Nanobody substitutions against the Spo0A C-terminal domain

The binder covered a surface made of helices and adjoining loops on a bacterial Spo0A C-terminal domain-containing protein, where charged side chains lay beside aromatic ones. Every structure and binding outcome described here came from a model, and none was measured.

Target sequence: MNTEQLLRSLSATGNLKGFRYAVHMIELAEQDPTAVTKVTKYLYPETARHFNVSPSVVERNLRTVIHICWSRGNREFFDEVAGTRLTYQPTNGMFLDMAAAFLRRREA

Starting nanobody: DVQLQASGGGSVQAGGSLRLSCVASQNISSLNSMGWYRQVPGSQRERVALIVDVYIRYAGSVEGRFTISRDNAKNSIYLQMNNLKPEDSAVYYCRANLGGDYWGQGTQVTVSS

A model of the two together, with the target as the first chain:
């Protein structure tokens, strides 16, 4: 399962503005697990530079993608990706971390 | 209103095999989360297998013996159960997320020593 398949299985669609931002940041976090400790200082600015938008646009549109995954979502699979039962919608950083960790587990 | 119809249970001796089927009353896709659960009287249901797209997860107690599969053309999932043990005896339920969360009525599996 790749990053795009993961997001679609969580009910995100490719027409969401933040879909490609989420893909980019999850792939960066998959390659470098410390990236999720530097969300504001690294992931948002790097993604903003890559897509020629502002960091606030990246943050806002990622939050929208996560909300859609949470509210439309396949909650059983969302909990499976998180590795635990979630009681609240994850923060941007938490979501990026759990998605990247899940994909690393699938590659091994 | 979605219905899930589970079948294929029965009695078998230890070491035997059974194949469970679950048919949905509407179309399924690879993005739908589906799975098998089992319950022994007096215990809570436990998940036996989960399938979402290419992702498959088994309970540790059945890994290597059970195989979940999906056939979207038949609106069905299956559970192939090999090398059955008496502790596998339970009512088996299919579960599907098809725009809502749905359960089948269950099918009894009984494994004799």
């Amino acid at each position: 399962m790749n990053t795009e398949q993961l997001l679609r299985s969580l009910s995100a669609t490719g027409n969401l503005k933040g879909f490609r931002y989420a893909v980019h940041m999850i792939e960066l976090a998959e390659q470098d697990p410390t990236a999720v400790t530097k969300v504001t200082k690294y992931l948002y600015p790097e993604t903003a530079r890559h897509f020629n938008v502002s960091p606030s646009v990246v943050e806002r549109n990622l939050r929208t993608v996560i909300h859609i995954c949470w509210s439309r979502g396949n909650r059983e699979f969302f909990d499976e990706v998180a590795g635990t039962r979630l009681t609240y919608q994850p923060t941007n950083g938490m979501f990026l971390d759990m998605a990247a960790a899940f994909l690393r587990r699938r590659e091994a | 209103d979605v219905q899930l119809q589970a079948s294929g249970g029965g009695s078998v001796q230890a070491g035997g095999s059974l194949r469970l089927s679950c048919v949905a009353s509407q179309n399924i896709s690879s993005l739908n989360s589906m799975g098998w659960y089992r319950q022994v009287p007096g215990s809570q249901r436990e998940r036996v297998a989960l399938i979402v797209d290419v992702y498959i997860r088994y309970a540790g107690s059945v890994e290597g013996r059970f195989t979940i599969s999906r056939d979207n053309a038949k609106n069905s999932i299956y559970l192939q159960m090999n090398n059955l043990k008496p502790e596998d005896s339970a009512v088996y339920y299919c579960r599907a997320n098809l725009g809502g969360d749905y359960w089948g009525q269950g099918t009894q599996v009984t494994v004799s020593s």

Numbering is sequential along each chain and follows no antibody scheme. At the start, the binder's CDR2 lay against target Met1, Phe77, Glu80, Phe102 and Arg106, while its Arg47, Arg57 and Arg95 paired with the target's Glu76 and Glu80. Each candidate was compared with the parent sequence, meaning the best design up to that point.

The first candidate carried S33Q, and the predicted call was reduced binding. Binder Ser33, in CDR1, had only grazed target Asn74 and Glu76. With glutamine there, the model could not place the binder reliably. The longer side chain may have lacked room, but no new contacts were available to confirm this.

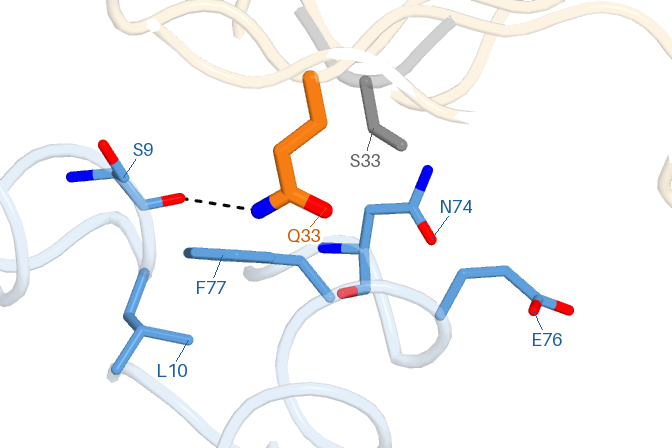
S33Q near target Asn74, Glu76 and Phe77, with the old side chain gray, the new one orange and target residues blue, as in the other close-ups. Here and below, any dashes link polar atoms that lie close in one sampled model; the text goes by what most predictions agree on, which may be fewer bonds.

In the model, V52W with R95K appeared to leave the binder far worse at binding. Its Val52 (CDR2) had rested on target Phe77, and its Arg95 (CDR3) had formed a salt bridge with Glu76. No dependable complex emerged. Lysine keeps the positive charge whereas tryptophan adds much bulk, making crowding plausible, though this pair could not separate the two.

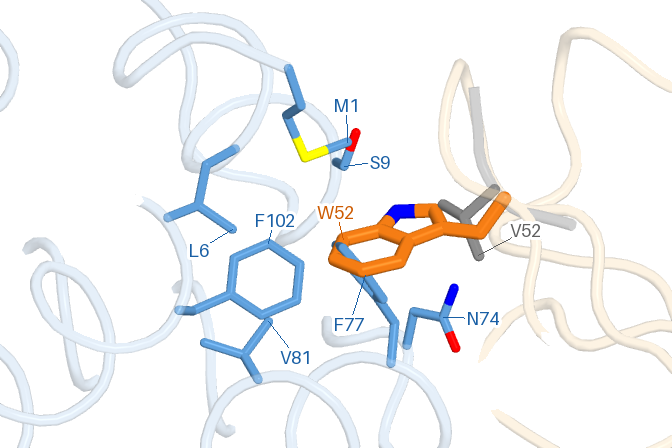
V52W overlaid on the parent pose, near target Met1, Phe77 and Phe102.

In the candidate with D53V and N97F, the binder's computed hold was much stronger. Its Asp53 (CDR2) and Asn97 (CDR3) had scarcely reached the target. Now Val53 packed against target Met1 and Gln5, and Phe97 covered the loop at Gly73 and Asn74. Binder Leu31 also gained Gln5, and Val52 gained Met1. Trading loosely engaged polar groups for nonpolar ones probably buried more surface, although neither substitution could be credited alone. Both entered the parent sequence.

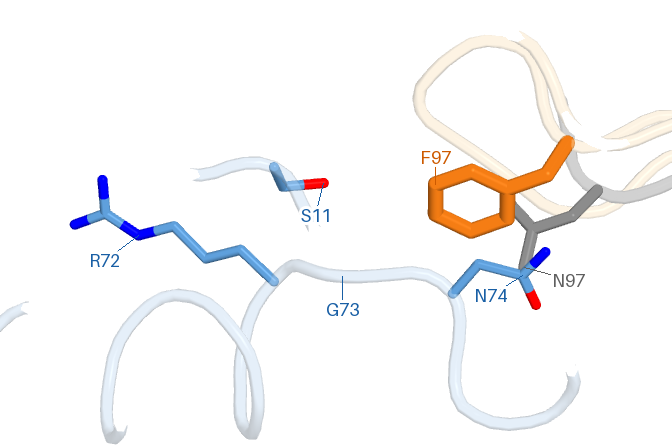
N97F beside target Ser11, Arg72, Gly73 and Asn74.

With Y55F, predicted affinity fell far below that of the parent sequence. Binder Tyr55, in CDR2, had packed against target Glu80, Phe102 and Arg106 and hydrogen-bonded to Glu80. Phenylalanine lacks only the hydroxyl, yet the binder's position became uncertain, suggesting that this particular parent relied on the hydrogen bond.

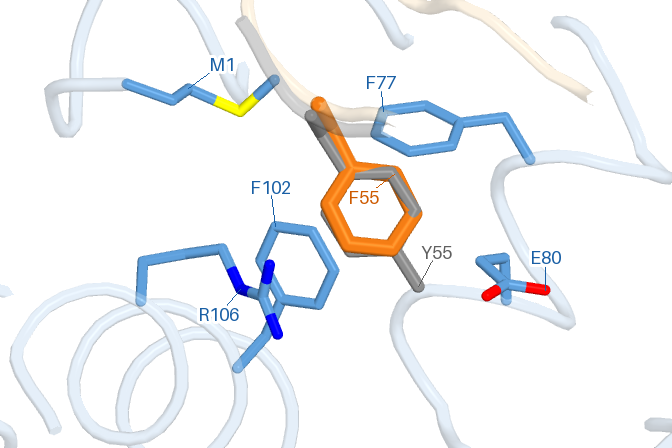
Y55F overlaid on the parent pose, among target Phe77, Glu80, Phe102 and Arg106.

For Y55R, the predicted call was sharply reduced binding. The binder gave up the same tyrosine contacts, and no trustworthy arrangement replaced them. Arginine could in principle pair with target Glu80, but it would also remove the ring beside Phe102 and bring positive charge toward Arg106, either of which might have been costly.

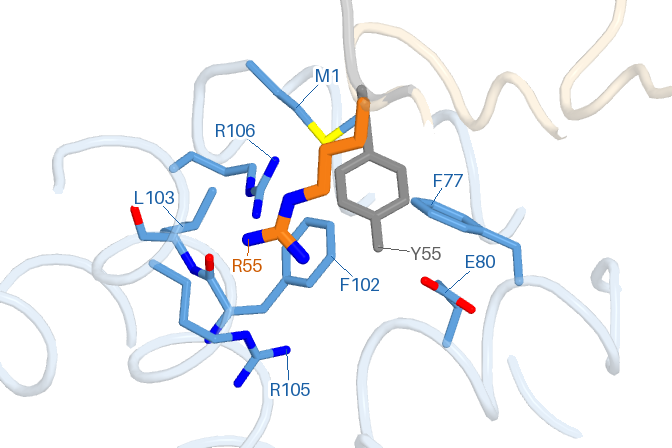
Y55R overlaid on the parent pose, near target Glu80, Phe102, Arg105 and Arg106.

L50Y with V52M appeared to leave the modelled binder much worse at binding. In its CDR2, Leu50 had leaned on target Glu80, and Val52 on Met1 and Phe77. The candidate found no settled position. Both replacements were larger and may have overfilled the space, but their individual effects were unknown.

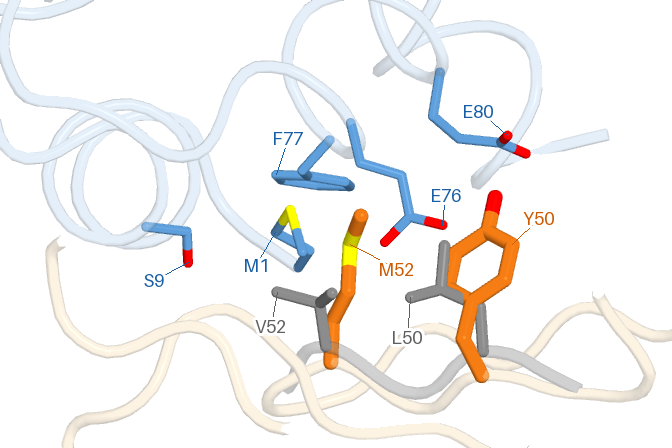
L50Y and V52M overlaid on the parent pose, near target Met1, Glu76, Phe77 and Glu80.

In the L50I candidate, the predicted hold was far weaker. Binder Leu50 had packed against target Glu80, which Ile50 only brushed, and binder Val54 lost its contact with Met1. Isoleucine is the same size as leucine but branches nearer the backbone, so it may have shifted CDR2. These modest contact changes did not fully explain so large a loss.

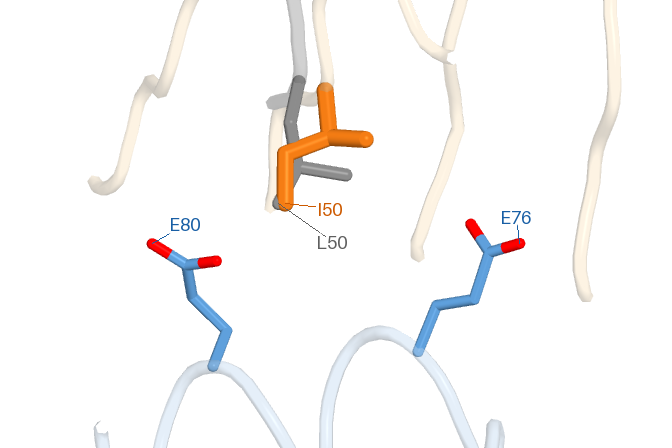
L50I beside target Glu76 and Glu80.

With R95K alone, computed affinity improved over the parent sequence. Binder Arg95 had both packed against target Glu76 and formed a salt bridge with it, and Lys95 kept just the salt bridge. The contacts therefore did not explain the gain, though lysine's smaller charged tip may have fitted more easily. The result also cast suspicion on tryptophan in the earlier V52W pairing. Lys95 was carried forward.

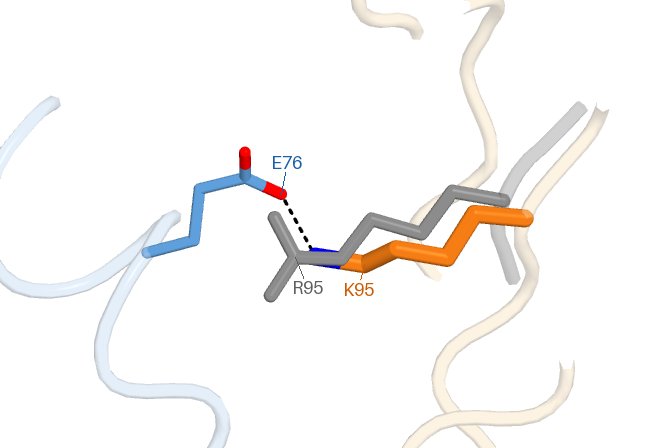
R95K beside target Glu76.

For S33N with V53Q, the predicted call was reduced binding. Binder Ser33 by now hydrogen-bonded to target Asn74, and Asn33 kept that bond while adding packing. Gln53 still touched Met1 but lacked valine's contact with Gln5. Binder Leu31 also came away from Gln5 and Arg8, and Leu50 from Glu80. The wider losses seemed to outweigh the local gain, with neither substitution singled out.

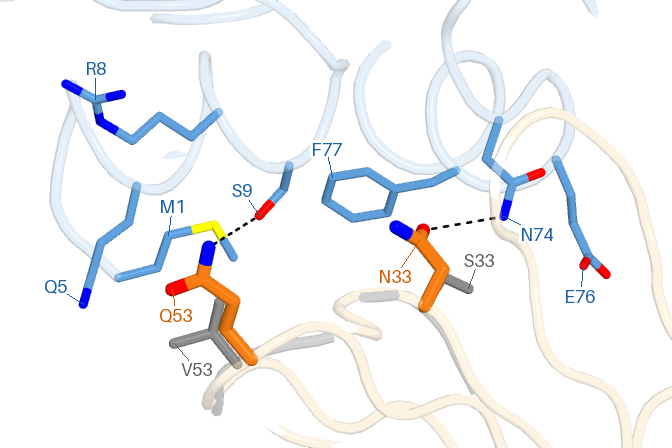
S33N and V53Q with target Met1, Gln5, Arg8, Ser9 and Asn74.

In the model, V54K with K95S appeared to leave the binder far worse at binding. Its Val54, in CDR2, had rested on target Met1, and its Lys95 had paired with Glu76. No reliable complex formed. Serine could not maintain that salt bridge, and a lysine at position 54 may have been repelled by target Arg106, so either could have been responsible.

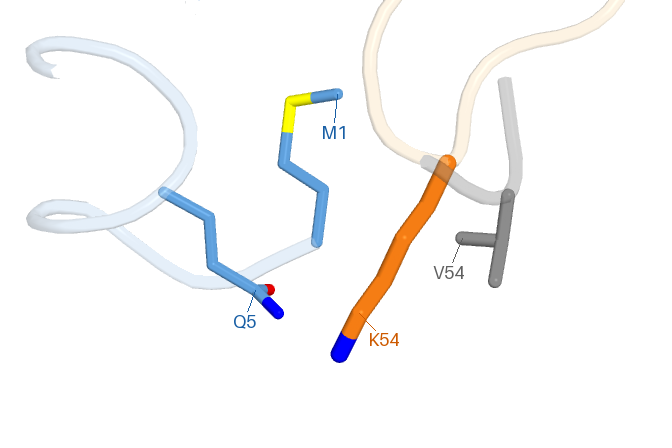
V54K overlaid on the parent pose, near target Met1 and Gln5.

When Y55F was made in the parent sequence containing Lys95, the computed hold was much weaker. Binder Tyr55 had packed among target Phe77, Glu80, Phe102 and Arg106, with its hydrogen bond to Glu80. Without the hydroxyl the model again failed to position the binder with any certainty, so this parent too seemed to need it.

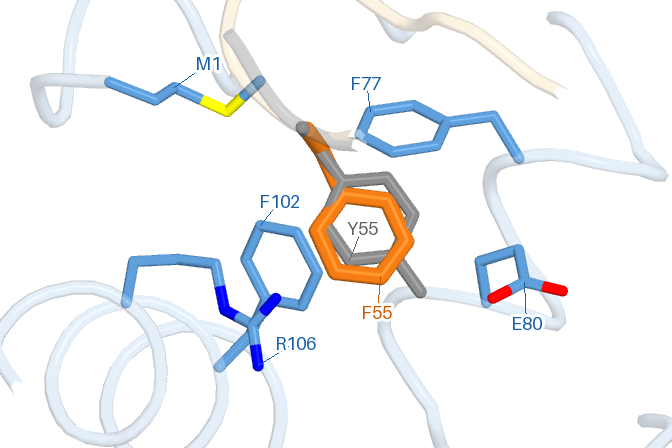
Y55F overlaid on the parent pose, with target Met1, Phe77, Glu80, Phe102 and Arg106.

With S33P, predicted affinity stayed about level with the parent sequence. Binder Pro33 packed against target Asn74 in place of serine's hydrogen bond, while Leu31 lost Gln5 and Arg8. That bond was apparently dispensable, and compactness may have mattered more here, given the earlier glutamine result. The parent kept Ser33.

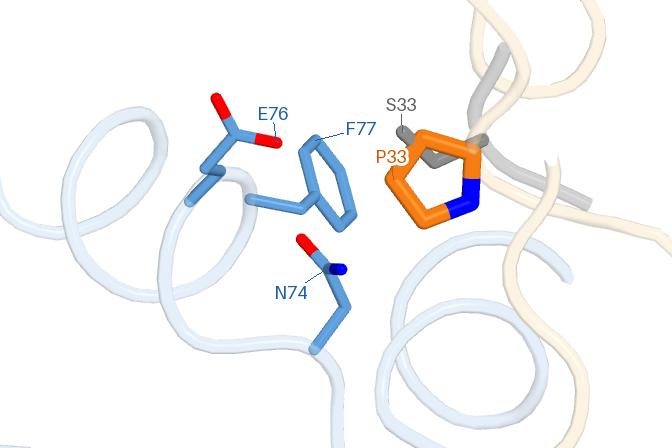
S33P beside target Asn74, Glu76 and Phe77.

For V54D, the predicted call was enhanced binding. Binder Val54 had simply packed against target Met1. Asp54 kept that contact, hydrogen-bonded to the Met1 backbone, and engaged Arg106 through both a salt bridge and a backbone hydrogen bond. A short acidic side chain seemed well suited to tying these two ends of the target sequence together. Asp54 joined the parent sequence.

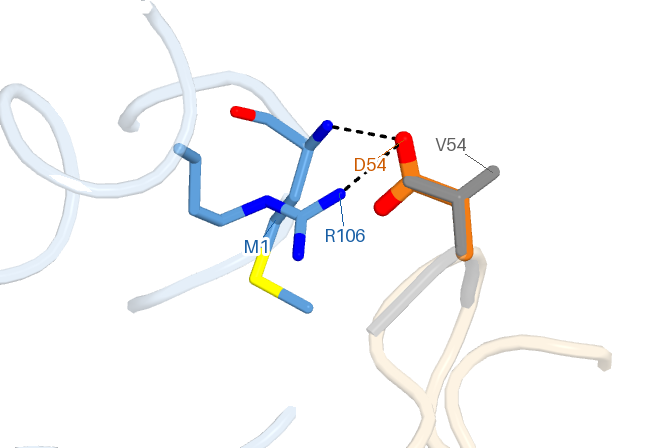
V54D with target Met1 and Arg106.

L31I appeared to leave the modelled binder about as good at binding as before. In CDR1, Leu31 had packed against target Gln5 and Arg8. Ile31 kept Arg8, lost Gln5 and made a backbone hydrogen bond with Ser9. The exchange seemed roughly even, and Leu31 was retained.

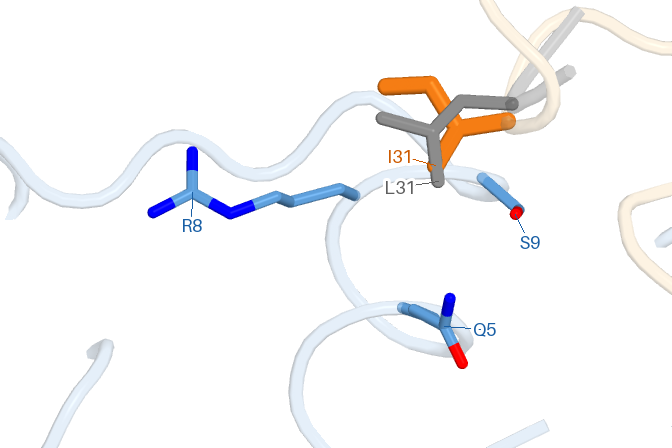
L31I beside target Gln5, Arg8 and Ser9.

In the candidate combining L31I and V53P, the predicted hold was far weaker. Binder Ile31 had no lasting target contact, and Pro53 only skimmed Met1 and Ser9, where valine had packed against Met1 and Gln5. Binder Arg47, Leu50 and Val52 also lost packing, although Asp54 gained a hydrogen bond to Gln5 and Arg57 packed against Glu80. Since L31I alone had been neutral, proline was the likelier cause, perhaps by constraining the CDR2 backbone.

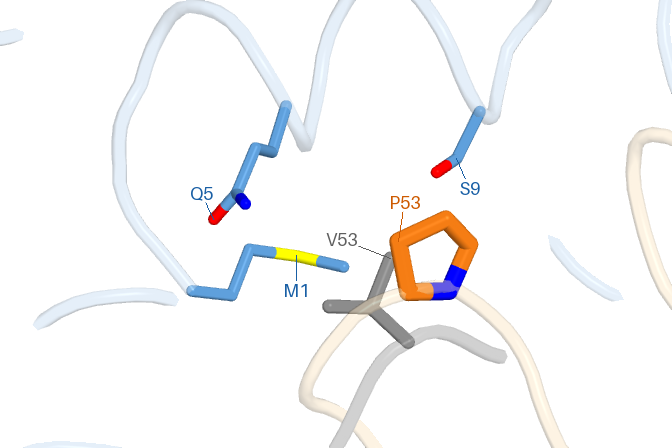
V53P near target Met1, Gln5 and Ser9.

With N32I and Y55F together, computed affinity improved over the parent sequence. Binder position 32, in CDR1, had no sustained target contact before or after. Phe55 lost the hydrogen bond to target Glu80 but kept its packing against Phe77, Glu80, Phe102 and Arg106. Binder Ser33, Tyr37 and Arg57 gained packing on Asn74, Glu76 and Glu80 respectively, while Arg47 let go of Glu76 and Leu50 loosened from Glu80.

Y55F had twice been very costly in the model, so its surroundings evidently mattered. Asp54 may now have secured CDR2 well enough to make the hydroxyl unnecessary, or Ile32 may have helped indirectly by shaping CDR1. Neither substitution was tested alone in this parent, and both were carried forward.

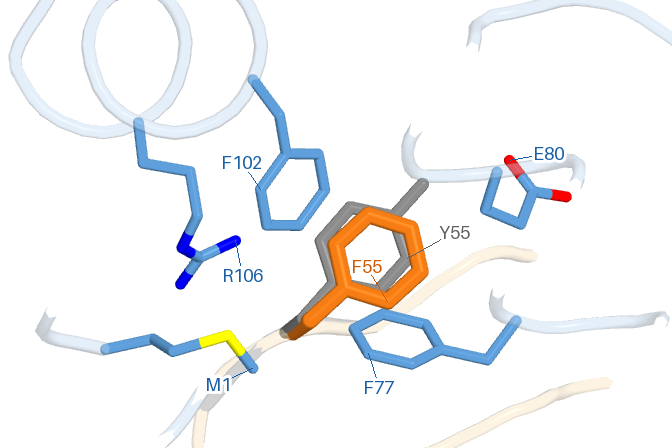
Y55F among target Met1, Phe77, Glu80, Phe102 and Arg106.

For L50R with V52I, the predicted call was greatly reduced binding. Binder Leu50 had been only lightly in touch with target Glu76, Phe77 and Glu80, while Val52 packed against Met1 and Phe77. The candidate could not be placed reliably. Despite the nearby acids, arginine may have been too long for the space, and the extra bulk of isoleucine could also have contributed.

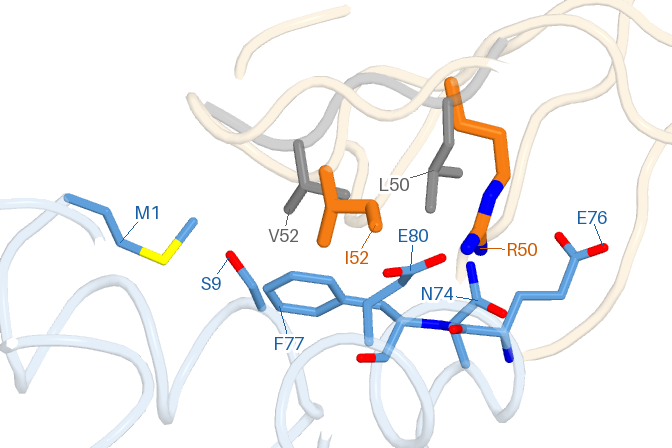
L50R and V52I overlaid on the parent pose, near target Met1, Glu76, Phe77 and Glu80.

In the model, D54V appeared to leave the binder far worse at binding. Its Asp54 had linked target Met1 and Arg106, whereas Val54 made no lasting contact and the binder adopted a different pose. This supported the idea that aspartate anchored CDR2, especially once the hydroxyl at position 55 was gone. Asp54 stayed.

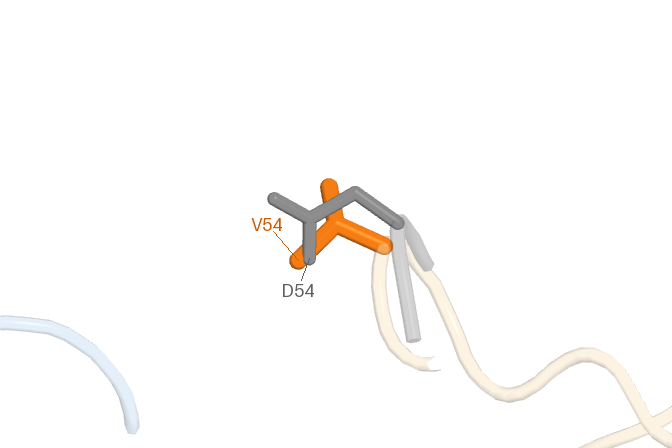
D54V with the earlier binder laid onto the new pose, and no target residue close enough to be drawn.

The best design overall was the candidate that added N32I and Y55F, and it also carried D53V, V54D, R95K and N97F. It was predicted to bind far better than the starting nanobody, with a confidently modelled interface.

Final sequence: DVQLQASGGGSVQAGGSLRLSCVASQNISSLISMGWYRQVPGSQRERVALIVVDFIRYAGSVEGRFTISRDNAKNSIYLQMNNLKPEDSAVYYCKAFLGGDYWGQGTQVTVSS

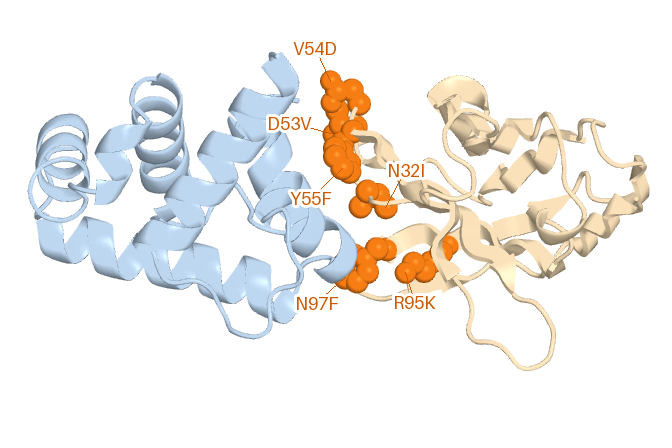
The whole final complex, with the target pale blue, the binder pale orange and the side chains that differ from the start as orange spheres.

Taken together, the predictions favored a binder whose CDR2 combined close packing with a charged anchor. That meant a compact valine at position 52 against target Met1 and Phe77, aspartate at 54 between Met1 and Arg106, and an aromatic ring at 55 among Phe77, Glu80, Phe102 and Arg106. Phenylalanine served at 55 only in the company of Asp54 and Ile32, and the earlier parents needed tyrosine. Nonpolar Val53 on Met1 and Phe97 on the Gly73 and Asn74 loop were favored as a pair.

The target's acids were met by positive and hydrogen-bonding side chains, with binder Lys95 and Tyr37 at Glu76 and Arg47 and Arg57 at Glu80. Of these, only position 95 was varied, and lysine was preferred there. CDR1 was more forgiving, accepting leucine or isoleucine at 31 and serine or proline at 33. The predictions argued against glutamine at 33, isoleucine at 50, arginine at 55 and giving up Asp54. With less certainty, because these came in pairs, they also argued against larger side chains at 50 and 52, proline at 53 and removing the positive charge at 95.